# Fitting an antibody Fv to a phage head-tail joining protein

The starting design is an antibody Fv whose long CDR-H3 lies across a helix and along a strand of the target, a phage head-tail joining protein from Pseudomonadota. All structures and binding effects here are computed, not measured, and may be mistaken.

Target: MAFTQADRDALASAIASGATSVSYEGKSVTYRSLDEMRRTLAMIEQELSSGKKNRRRISPLCAKNL

Starting design: VH: QVQLQESGPGLVKPSETLSLTCTVSGGSISSGSLYWGWIRQPPGKGLEWIGSISSSGSTYYNPSLKSRVTISVDTSKNQFSLKMNSMTAADTAVYYCARIMVITLDIDGTSYLYYFRYWGQGTLVTVSS VL: QSALTQPPSVSGAPGQRVAISCTGSSANIGARSHVHWYQQLPRTAPKLLIYGNILLESGVPDRFSGSQSGTSASLVITGLQPEDEADYFCQSVESSSGRAVFGTGTKVTVL

Folding the sequences together gives this model.
Amino acid sequence: MAFTQADRDALASAIASGATSVSYEGKSVTYRSLDEMRRTLAMIEQELSSGKKNRRRISPLCAKNL
Amino acid sequence: QVQLQESGPGLVKPSETLSLTCTVSGGSISSGSLYWGWIRQPPGKGLEWIGSISSSGSTYYNPSLKSRVTISVDTSKNQFSLKMNSMTAADTAVYYCARIMVITLDIDGTSYLYYFRYWGQGTLVTVSS
Amino acid sequence: QSALTQPPSVSGAPGQRVAISCTGSSANIGARSHVHWYQQLPRTAPKLLIYGNILLESGVPDRFSGSQSGTSASLVITGLQPEDEADYFCQSVESSSGRAVFGTGTKVTVL
Repeated sequence: MAFTQADRDALASAIASGATSVSYEGKSVTYRSLDEMRRTLAMIEQELSSGKKNRRRISPLCAKNL
Repeated sequence: QVQLQESGPGLVKPSETLSLTCTVSGGSISSGSLYWGWIRQPPGKGLEWIGSISSSGSTYYNPSLKSRVTISVDTSKNQFSLKMNSMTAADTAVYYCARIMVITLDIDGTSYLYYFRYWGQGTLVTVSS
Repeated sequence: QSALTQPPSVSGAPGQRVAISCTGSSANIGARSHVHWYQQLPRTAPKLLIYGNILLESGVPDRFSGSQSGTSASLVITGLQPEDEADYFCQSVESSSGRAVFGTGTKVTVL
């Protein structure tokens, strides 16, 4: 997978705190908007939840708006 | 998925040195994971943080234990280790290794999260003559 | 030796709501220091339950929730189930030292 649990944790924490910048594991990520962050989080969560079946919630538009 | 496993002796004599190793699998100790820690729990009691180590080798110790504790990392074996000198009966506990998450948020200066995301299963160390 | 204070035990019948308090001071719970929660089932390692005051770890049921106000935090379990019987620990970091600090622990009993 391209995403890890650390990626999910960091982004979820930033959203919950109202921060658009987050640093973890020696990297820093800055997002343009809360909307971008929410879409990215949905993509991350769908990829990480592959323990059952394919993710059904990712749309082509959401994937393009990382 | 990152997994951790403690190994080492289950019995240590008083005044001797405890030596434990944590083997990390499902990820590299030097990539994607920056901080690793040791926590202990005396039987029937609470959790006590012992110390942590970064991937670069920087160590952080509980001040109450600092004089007796050394944490080190071996990237070639994907392991980190705990040595604790001068063991006594009070050091009898289950010892856990863990992966620590540190997340810095740019909101009120330096808000951050520091928590133990993945834990080993624990190993009981008994200090007895 | 500073610890976050938790009640030693709480109990509830299946389906009920229980709340676990975690009381600290401005040195270890507040705007810069977040509270995390762990569940420990008998004879197992602690498991991350909640991080960053309110965020659920992947796979944790949404009947668990966290909150933080002032120098206190709370874990709430709604719809209490038999498998929720465990010890629960809060944890934060002491701001002056960077020391990880655990709560005293709470045993949840399901009646």

H: and L: mark the binder's heavy and light chains, each numbered sequentially; unprefixed residues are the target's. CDR-H3 pairs backbone to backbone with Ser21 and Ser23. It shares the helix around Asp9 with the light chain, and the loop residue Glu25 with CDR-H1.

## Trial 1

Problem: H:Gly32 grazes Glu25, and H:Tyr115 hydrogen-bonds to Asp9. What's the verdict on H:Gly32→Arg with H:Tyr115→Lys?

Solution: Unfavourable, with far weaker predicted binding. No reliable pose emerges, although both new charges look complementary to the target's acids.

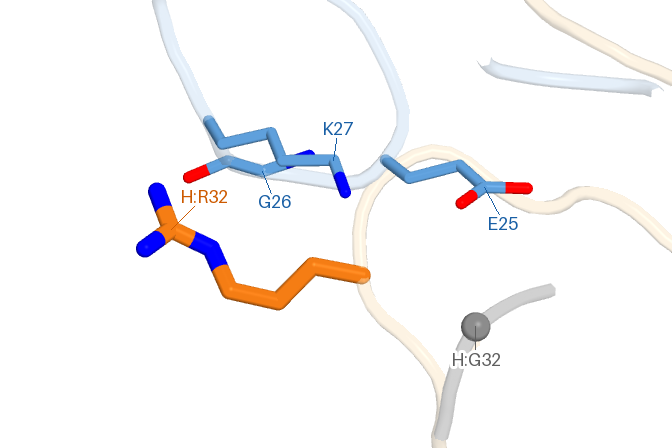
H:Gly32→Arg overlaid on the earlier pose near Glu25, with old side chains gray, new ones orange and target residues blue. The close-ups each come from a single predicted structure, whose polar contacts are dashed; the text counts only contacts that most of the models share.

## Trial 2

Problem: H:Leu34 touches Glu25, H:Ile103 rests on Asp9 and Ala10, L:Tyr51 hydrogen-bonds to Arg8 and Asp9, and L:Leu55 covers Ala12, Ser13 and Ala16. Would you expect H:Leu34→Val, H:Ile103→Ser, L:Tyr51→Trp and L:Leu55→Phe to destabilise the complex?

Solution: Yes, it is likely much destabilised. Without a dependable pose, no single swap can be blamed.

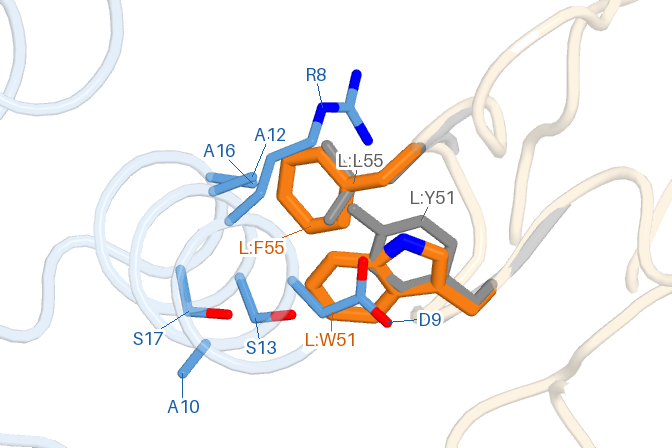
L:Leu55→Phe and L:Tyr51→Trp overlaid on the earlier pose near Asp9 and Ala12.

## Trial 3

Problem: H:Arg117 touches Gln5 and forms a salt bridge with Asp9. Is H:Arg117→Gln, with H:Gly32→Ser by Glu25 and H:Ile103→Tyr and L:Leu55→Val on the helix, a help, a hindrance or neither?

Solution: A large predicted hindrance. The binder's placement becomes uncertain, leaving the cause open.

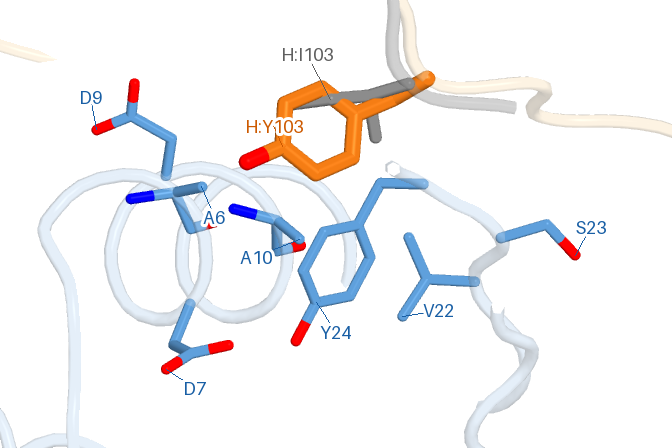
H:Ile103→Tyr overlaid on the earlier pose near Asp9, Ala10 and Tyr24.

## Trial 4

Problem: H:Thr104 pairs its backbone with Ser23, while H:Arg117 bridges to Asp9. Describe how the H:Thr104→Ala, H:Arg117→His variant binds compared with the running best.

Solution: It is predicted to bind far more weakly, with no convincing pose. Alanine suits strands less than threonine does, and histidine is mostly uncharged; either could matter.

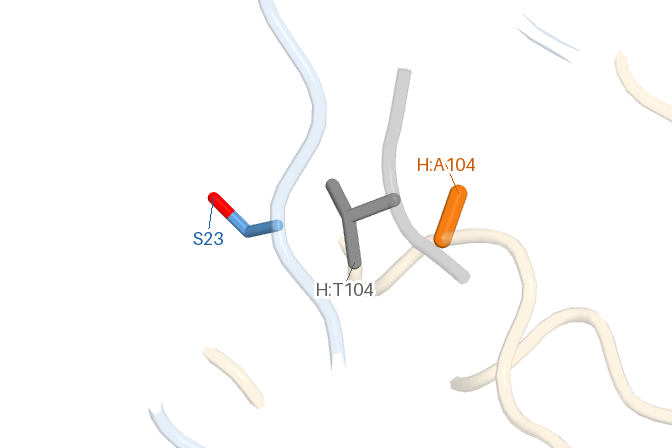
H:Thr104→Ala overlaid on the earlier pose beside Ser23.

## Trial 5

Problem: H:Gly32 skims Glu25, and L:Tyr51 bonds to Arg8 and Asp9. What's the verdict on H:Gly32→Lys with L:Tyr51→Lys?

Solution: Unfavourable: computed binding falls sharply. L:Lys51 gains a salt bridge to Asp9 and H:Ser33 meets Glu25, but H:Lys32 finds no lasting partner and L:Leu55 leaves Ala16. Charge may be a poor substitute for tyrosine's ring and hydroxyl.

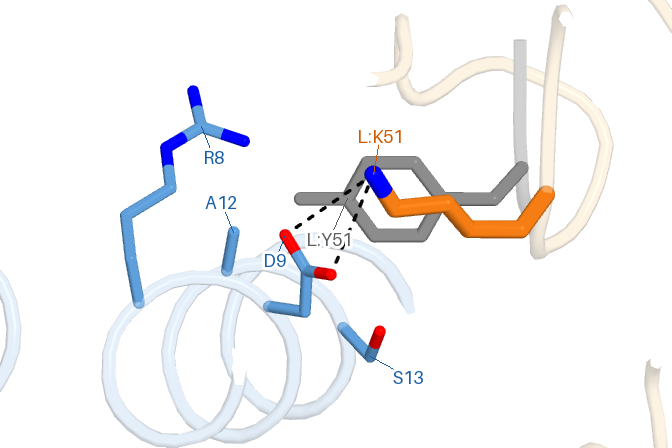
L:Tyr51→Lys beside Arg8 and Asp9.

## Trial 6

Problem: In CDR-H3, H:Met101 touches Ala6, H:Asp106 pairs with Ser21, H:Ile107 lies against Ser17 and Ala19, and H:Asp108 has no regular partner. Would you expect H:Met101→Arg, H:Asp106→Asn, H:Ile107→Asn and H:Asp108→Pro to destabilise the complex?

Solution: No, it is likely stabilised, and this becomes the running best. H:Arg101 keeps Ala6 and bridges to Asp9 and Glu25, while H:Arg117 loses its Asp9 bridge. Both asparagines make backbone hydrogen bonds to Thr20, H:Pro108 brushes Gly18, and H:Ser33 meets Glu25. Better charge matching and longer strand pairing plausibly contribute, though no swap is isolated.

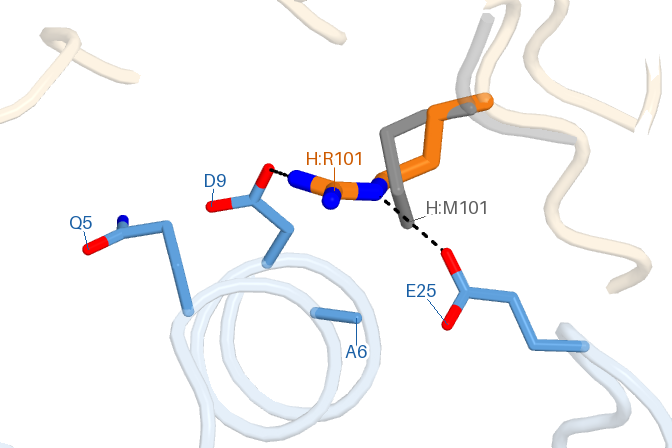
H:Met101→Arg with Ala6, Asp9 and Glu25.

## Trial 7

Problem: H:Leu105 nestles against Ser13, Ala14 and Val22; L:Leu56 makes no lasting contact. Is H:Leu105→Phe with L:Leu56→Phe a help, a hindrance or neither?

Solution: A large hindrance to predicted binding. H:Phe105 additionally reaches Ser17 and Ala19, and L:Phe56 grazes Arg8, but the Thr20 backbone bonds vanish and H:Leu113 leaves Ser13. The ring between helix and strand may push the loop out of place.

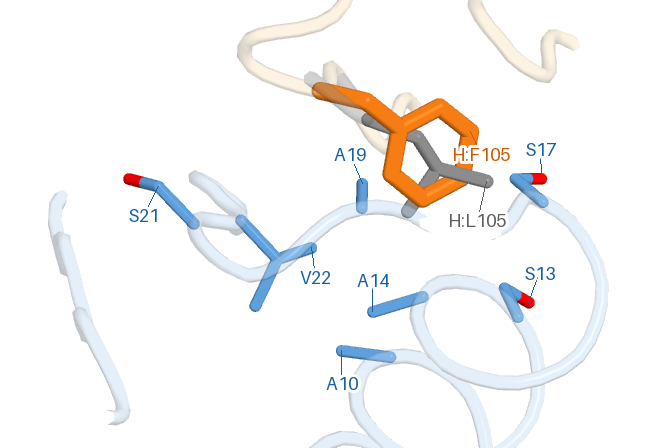
H:Leu105→Phe among Ser13, Ala14 and Val22.

## Trial 8

Problem: H:Asn106 pairs with Thr20 and Ser21; H:Tyr115 bonds to Asp9. Describe how the H:Asn106→Val, H:Tyr115→Pro variant binds compared with the running best.

Solution: Modelled binding is far weaker, with no trustworthy pose. Proline cannot supply tyrosine's hydrogen bond and may distort the loop.

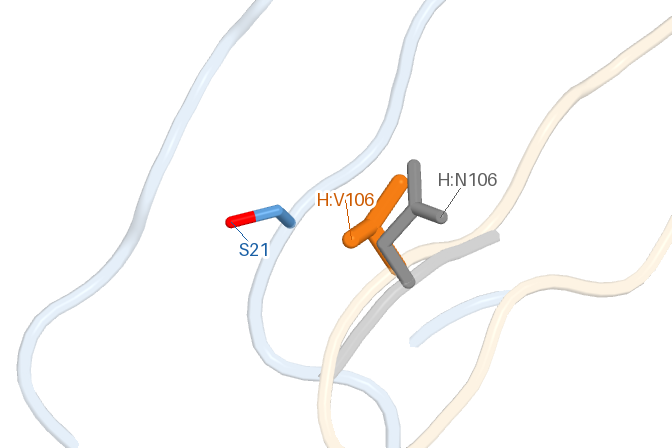
H:Asn106→Val beside Ser21.

## Trial 9

Problem: H:Ser33 touches Glu25, H:Ile103 the helix and H:Asn106 the strand, while L:Ser58 has no steady partner. What's the verdict on H:Ser33→Gly, H:Ile103→Lys, H:Asn106→Thr and L:Ser58→Phe?

Solution: Strongly unfavourable for predicted binding. No clear pose remains to explain why, though lysine may sit poorly against nonpolar Ala10.

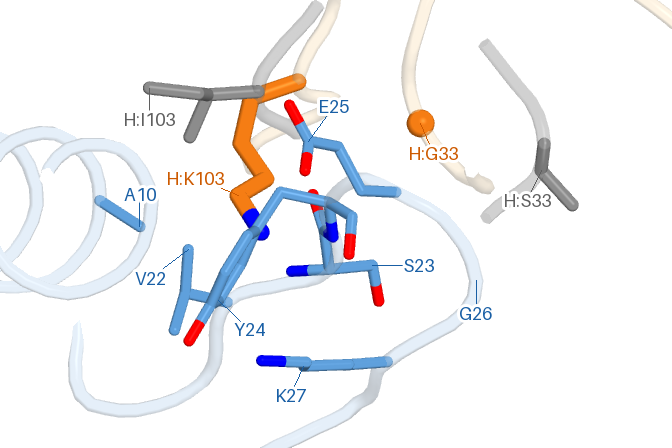
H:Ile103→Lys and H:Ser33→Gly overlaid on the earlier pose near Ala10 and Glu25.

## Trial 10

Problem: H:Ile103 rests on Asp9 and Ala10; H:Asn106 pairs with the strand. Would you expect H:Ile103→Tyr with H:Asn106→Ile to destabilise the complex?

Solution: Yes, it is likely destabilised. Yet H:Tyr103 keeps the old contacts, reaches Tyr24 and hydrogen-bonds to Ala6's backbone, while H:Ile106 preserves the pairing. These contacts don't explain the decline.

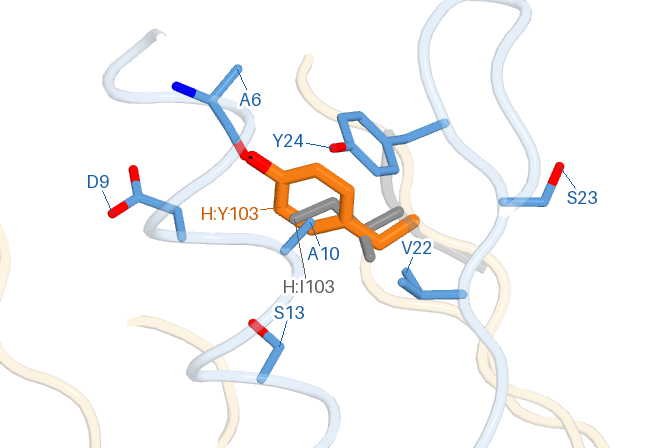
H:Ile103→Tyr with Ala6, Asp9, Ala10 and Tyr24.

## Trial 11

Problem: H:Tyr115 and L:Tyr51 both hydrogen-bond to Asp9. Is H:Tyr115→Arg with L:Tyr51→His a help, a hindrance or neither?

Solution: A major predicted hindrance. The binder shifts: H:Arg115 holds nothing steadily, and L:His51 only skims Asp9. H:Leu105 gains Ala19, but H:Arg101 loses its Asp9 bridge, and H:Leu34 and H:Arg99 release Glu25. The tyrosines probably help fix the binder's orientation.

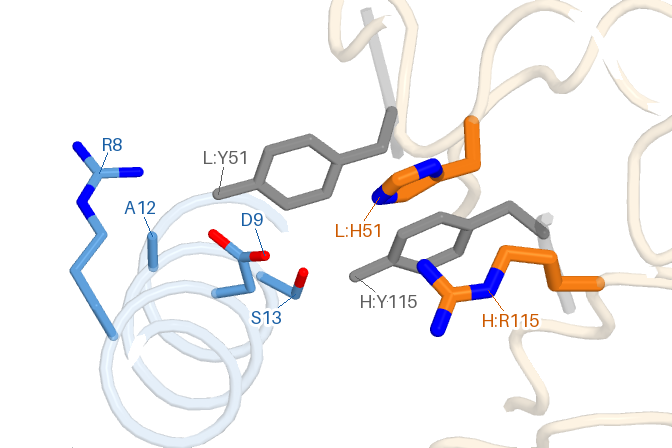
L:Tyr51→His and H:Tyr115→Arg near Arg8 and Asp9.

## Trial 12

Problem: H:Tyr115 bonds to Asp9, while L:Leu56 has no regular partner. Describe how the H:Tyr115→Val, L:Leu56→Phe variant binds compared with the running best.

Solution: It is expected to bind far more weakly. H:Val115 loses hold of Asp9, L:Phe56 brushes Arg8, and H:Arg99 releases Glu25. H:Arg117 regains its Asp9 bridge, apparently without making up for the missing tyrosine.

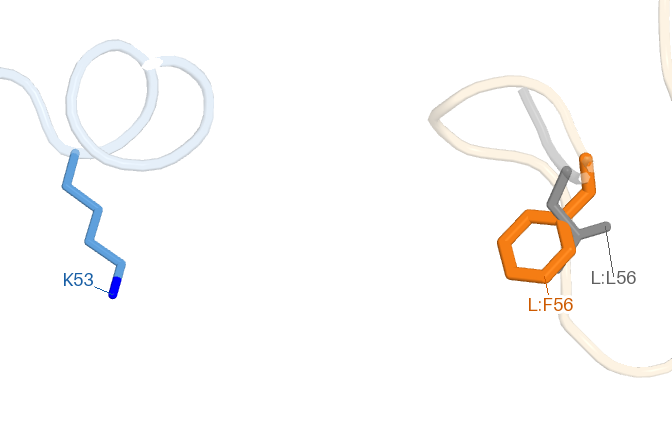
L:Leu56→Phe with the target's Lys53.

## Trial 13

Problem: H:Leu34 leans on Glu25, and H:Arg99 forms a salt bridge with it. What's the verdict on H:Leu34→Phe with H:Arg99→Lys?

Solution: Unfavourable, with weaker predicted binding. Neither new residue keeps steady contact. Lysine retains the charge, so arginine's reach and forked tip may matter, or the ring may disturb the site.

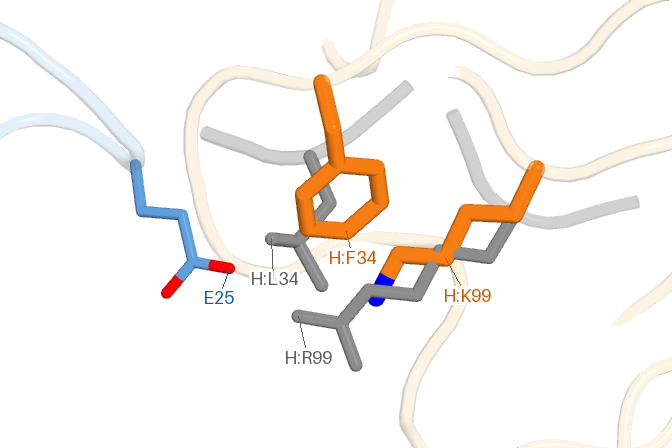
H:Leu34→Phe and H:Arg99→Lys near Glu25.

## Trial 14

Problem: H:Ile103 covers Asp9 and Ala10, and H:Leu113 touches Ser13. Would you expect H:Ile103→Ser with H:Leu113→Tyr to destabilise the complex?

Solution: Yes, it is likely greatly destabilised, with no reliable pose. Serine offers less nonpolar surface and tyrosine needs more room, so either could spoil the fit against the helix.

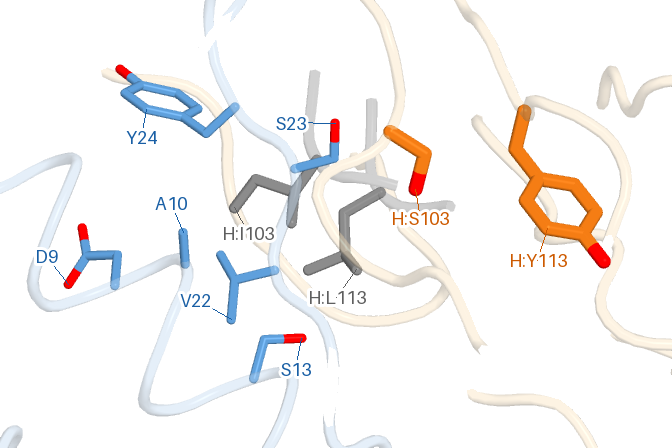
H:Ile103→Ser and H:Leu113→Tyr near Asp9, Ala10 and Ser13.

## Trial 15

Problem: H:Thr104 pairs with Ser23, and L:Leu55 lies on the helix. Is H:Thr104→Ser with L:Leu55→Ser a help, a hindrance or neither?

Solution: A large predicted hindrance, leaving the placement uncertain. Serine may cover the helix poorly or weaken the loop's preference for a strand shape.

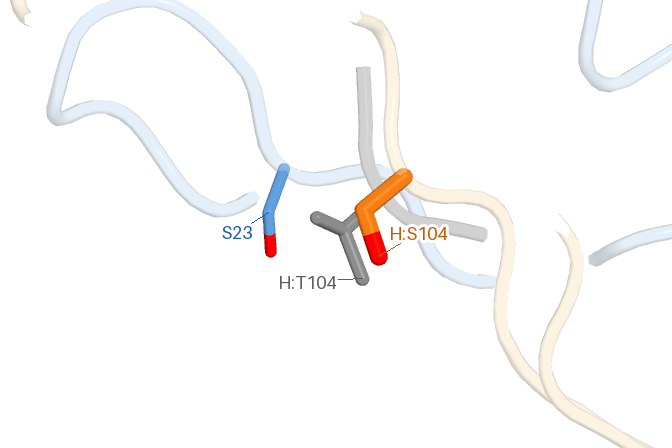
H:Thr104→Ser beside Ser23.

## Trial 16

Problem: H:Arg99 bridges to Glu25, and H:Leu113 rests on Ser13. Describe how the H:Arg99→Lys, H:Leu113→Asn variant binds compared with the running best.

Solution: Computed binding is far weaker, with no dependable pose. The drop exceeds that of trial 13, which shares H:Lys99, suggesting that losing the leucine adds to the cost.

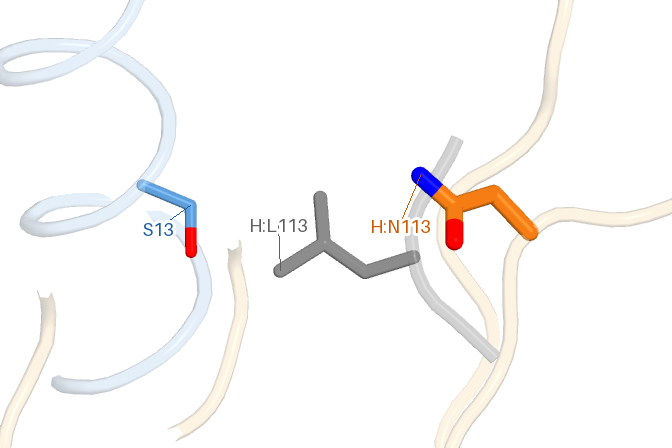
H:Leu113→Asn overlaid on the earlier pose beside Ser13.

## Trial 17

Problem: H:Ser33 touches Glu25, while L:Val93 in CDR-L3 makes no lasting contact. What's the verdict on H:Ser33→Asn with L:Val93→Ala?

Solution: Favourable: predicted binding improves, and both swaps enter the running best. H:Asn33 reaches Gly26 as well as Glu25, so the longer polar side chain may fit this loop better. L:Ala93 has no steady target contact but could act indirectly.

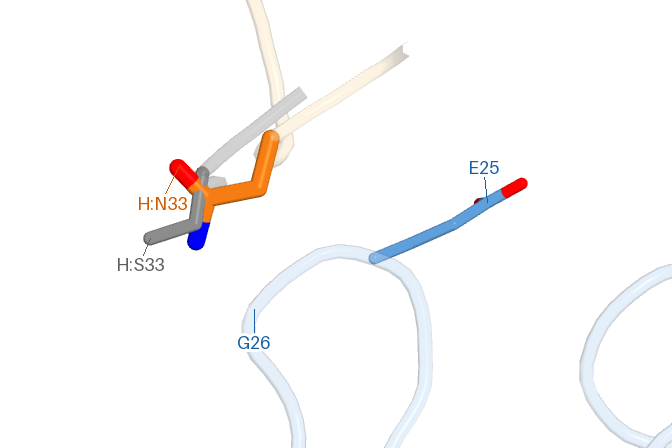
H:Ser33→Asn beside Glu25 and Gly26.

## Trial 18

Problem: H:Thr104 pairs with Ser23, and H:Asn106 with Thr20 and Ser21. Would you expect H:Thr104→Tyr with H:Asn106→Gln to destabilise the complex?

Solution: No, stability likely stays about the same, and the running best stands. The backbone bonds persist, and H:Tyr104 also leans on Ser23. Main-chain pairing probably allows some side-chain freedom.

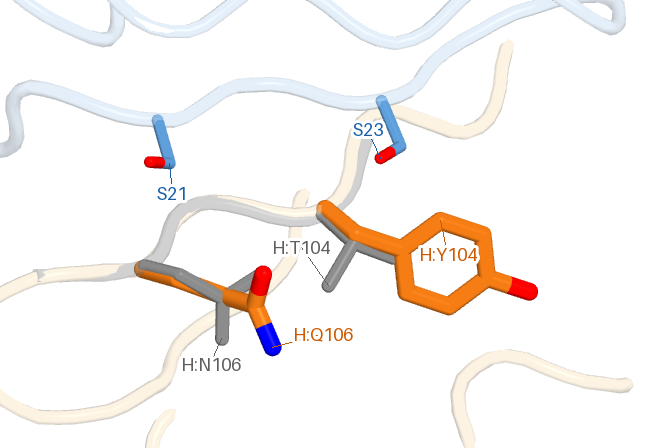
H:Asn106→Gln and H:Thr104→Tyr beside Ser21 and Ser23.

## What the target wants

The best design comes from trial 17 and carries H:Ser33→Asn, H:Met101→Arg, H:Asp106→Asn, H:Ile107→Asn, H:Asp108→Pro and L:Val93→Ala. It has a confidently modelled interface and is predicted to bind far better than the start.

Final design: VH: QVQLQESGPGLVKPSETLSLTCTVSGGSISSGNLYWGWIRQPPGKGLEWIGSISSSGSTYYNPSLKSRVTISVDTSKNQFSLKMNSMTAADTAVYYCARIRVITLNNPGTSYLYYFRYWGQGTLVTVSS VL: QSALTQPPSVSGAPGQRVAISCTGSSANIGARSHVHWYQQLPRTAPKLLIYGNILLESGVPDRFSGSQSGTSASLVITGLQPEDEADYFCQSAESSSGRAVFGTGTKVTVL

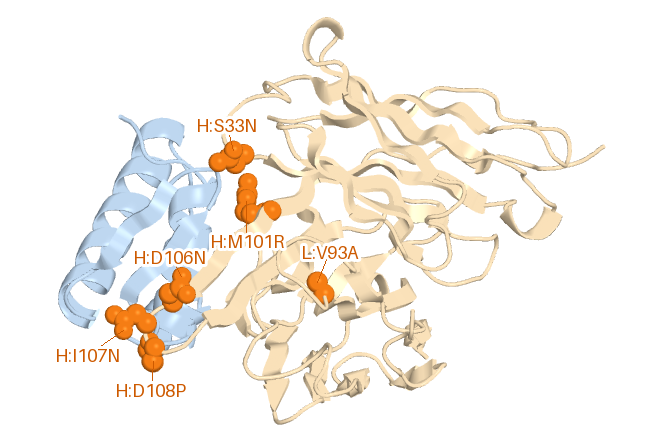
The final complex, with the target pale blue, the binder pale orange and changed side chains as orange spheres.

Every trial combines swaps, so preferences at single positions are inferred. Around the target's acids, the predictions favour H:Arg101 bridging Asp9 and Glu25, H:Arg99 holding Glu25, and H:Tyr115 and L:Tyr51 hydrogen-bonding to Asp9. H:Asn33 and H:Leu34 suit the Glu25 loop.

On the helix, they favour medium-sized aliphatic side chains: H:Ile103, H:Leu105, H:Leu113 and L:Leu55. Along the strand, they favour backbone pairing through H:Thr104, H:Asn106 and H:Asn107, with tyrosine and glutamine tolerated together at the first two.

The predictions argue against replacing the Asp9 tyrosines, even with positive residues, and against exchanging the aliphatic side chains on the helix for rings or polar groups. They also discourage gaining contacts at the expense of the strand pairing.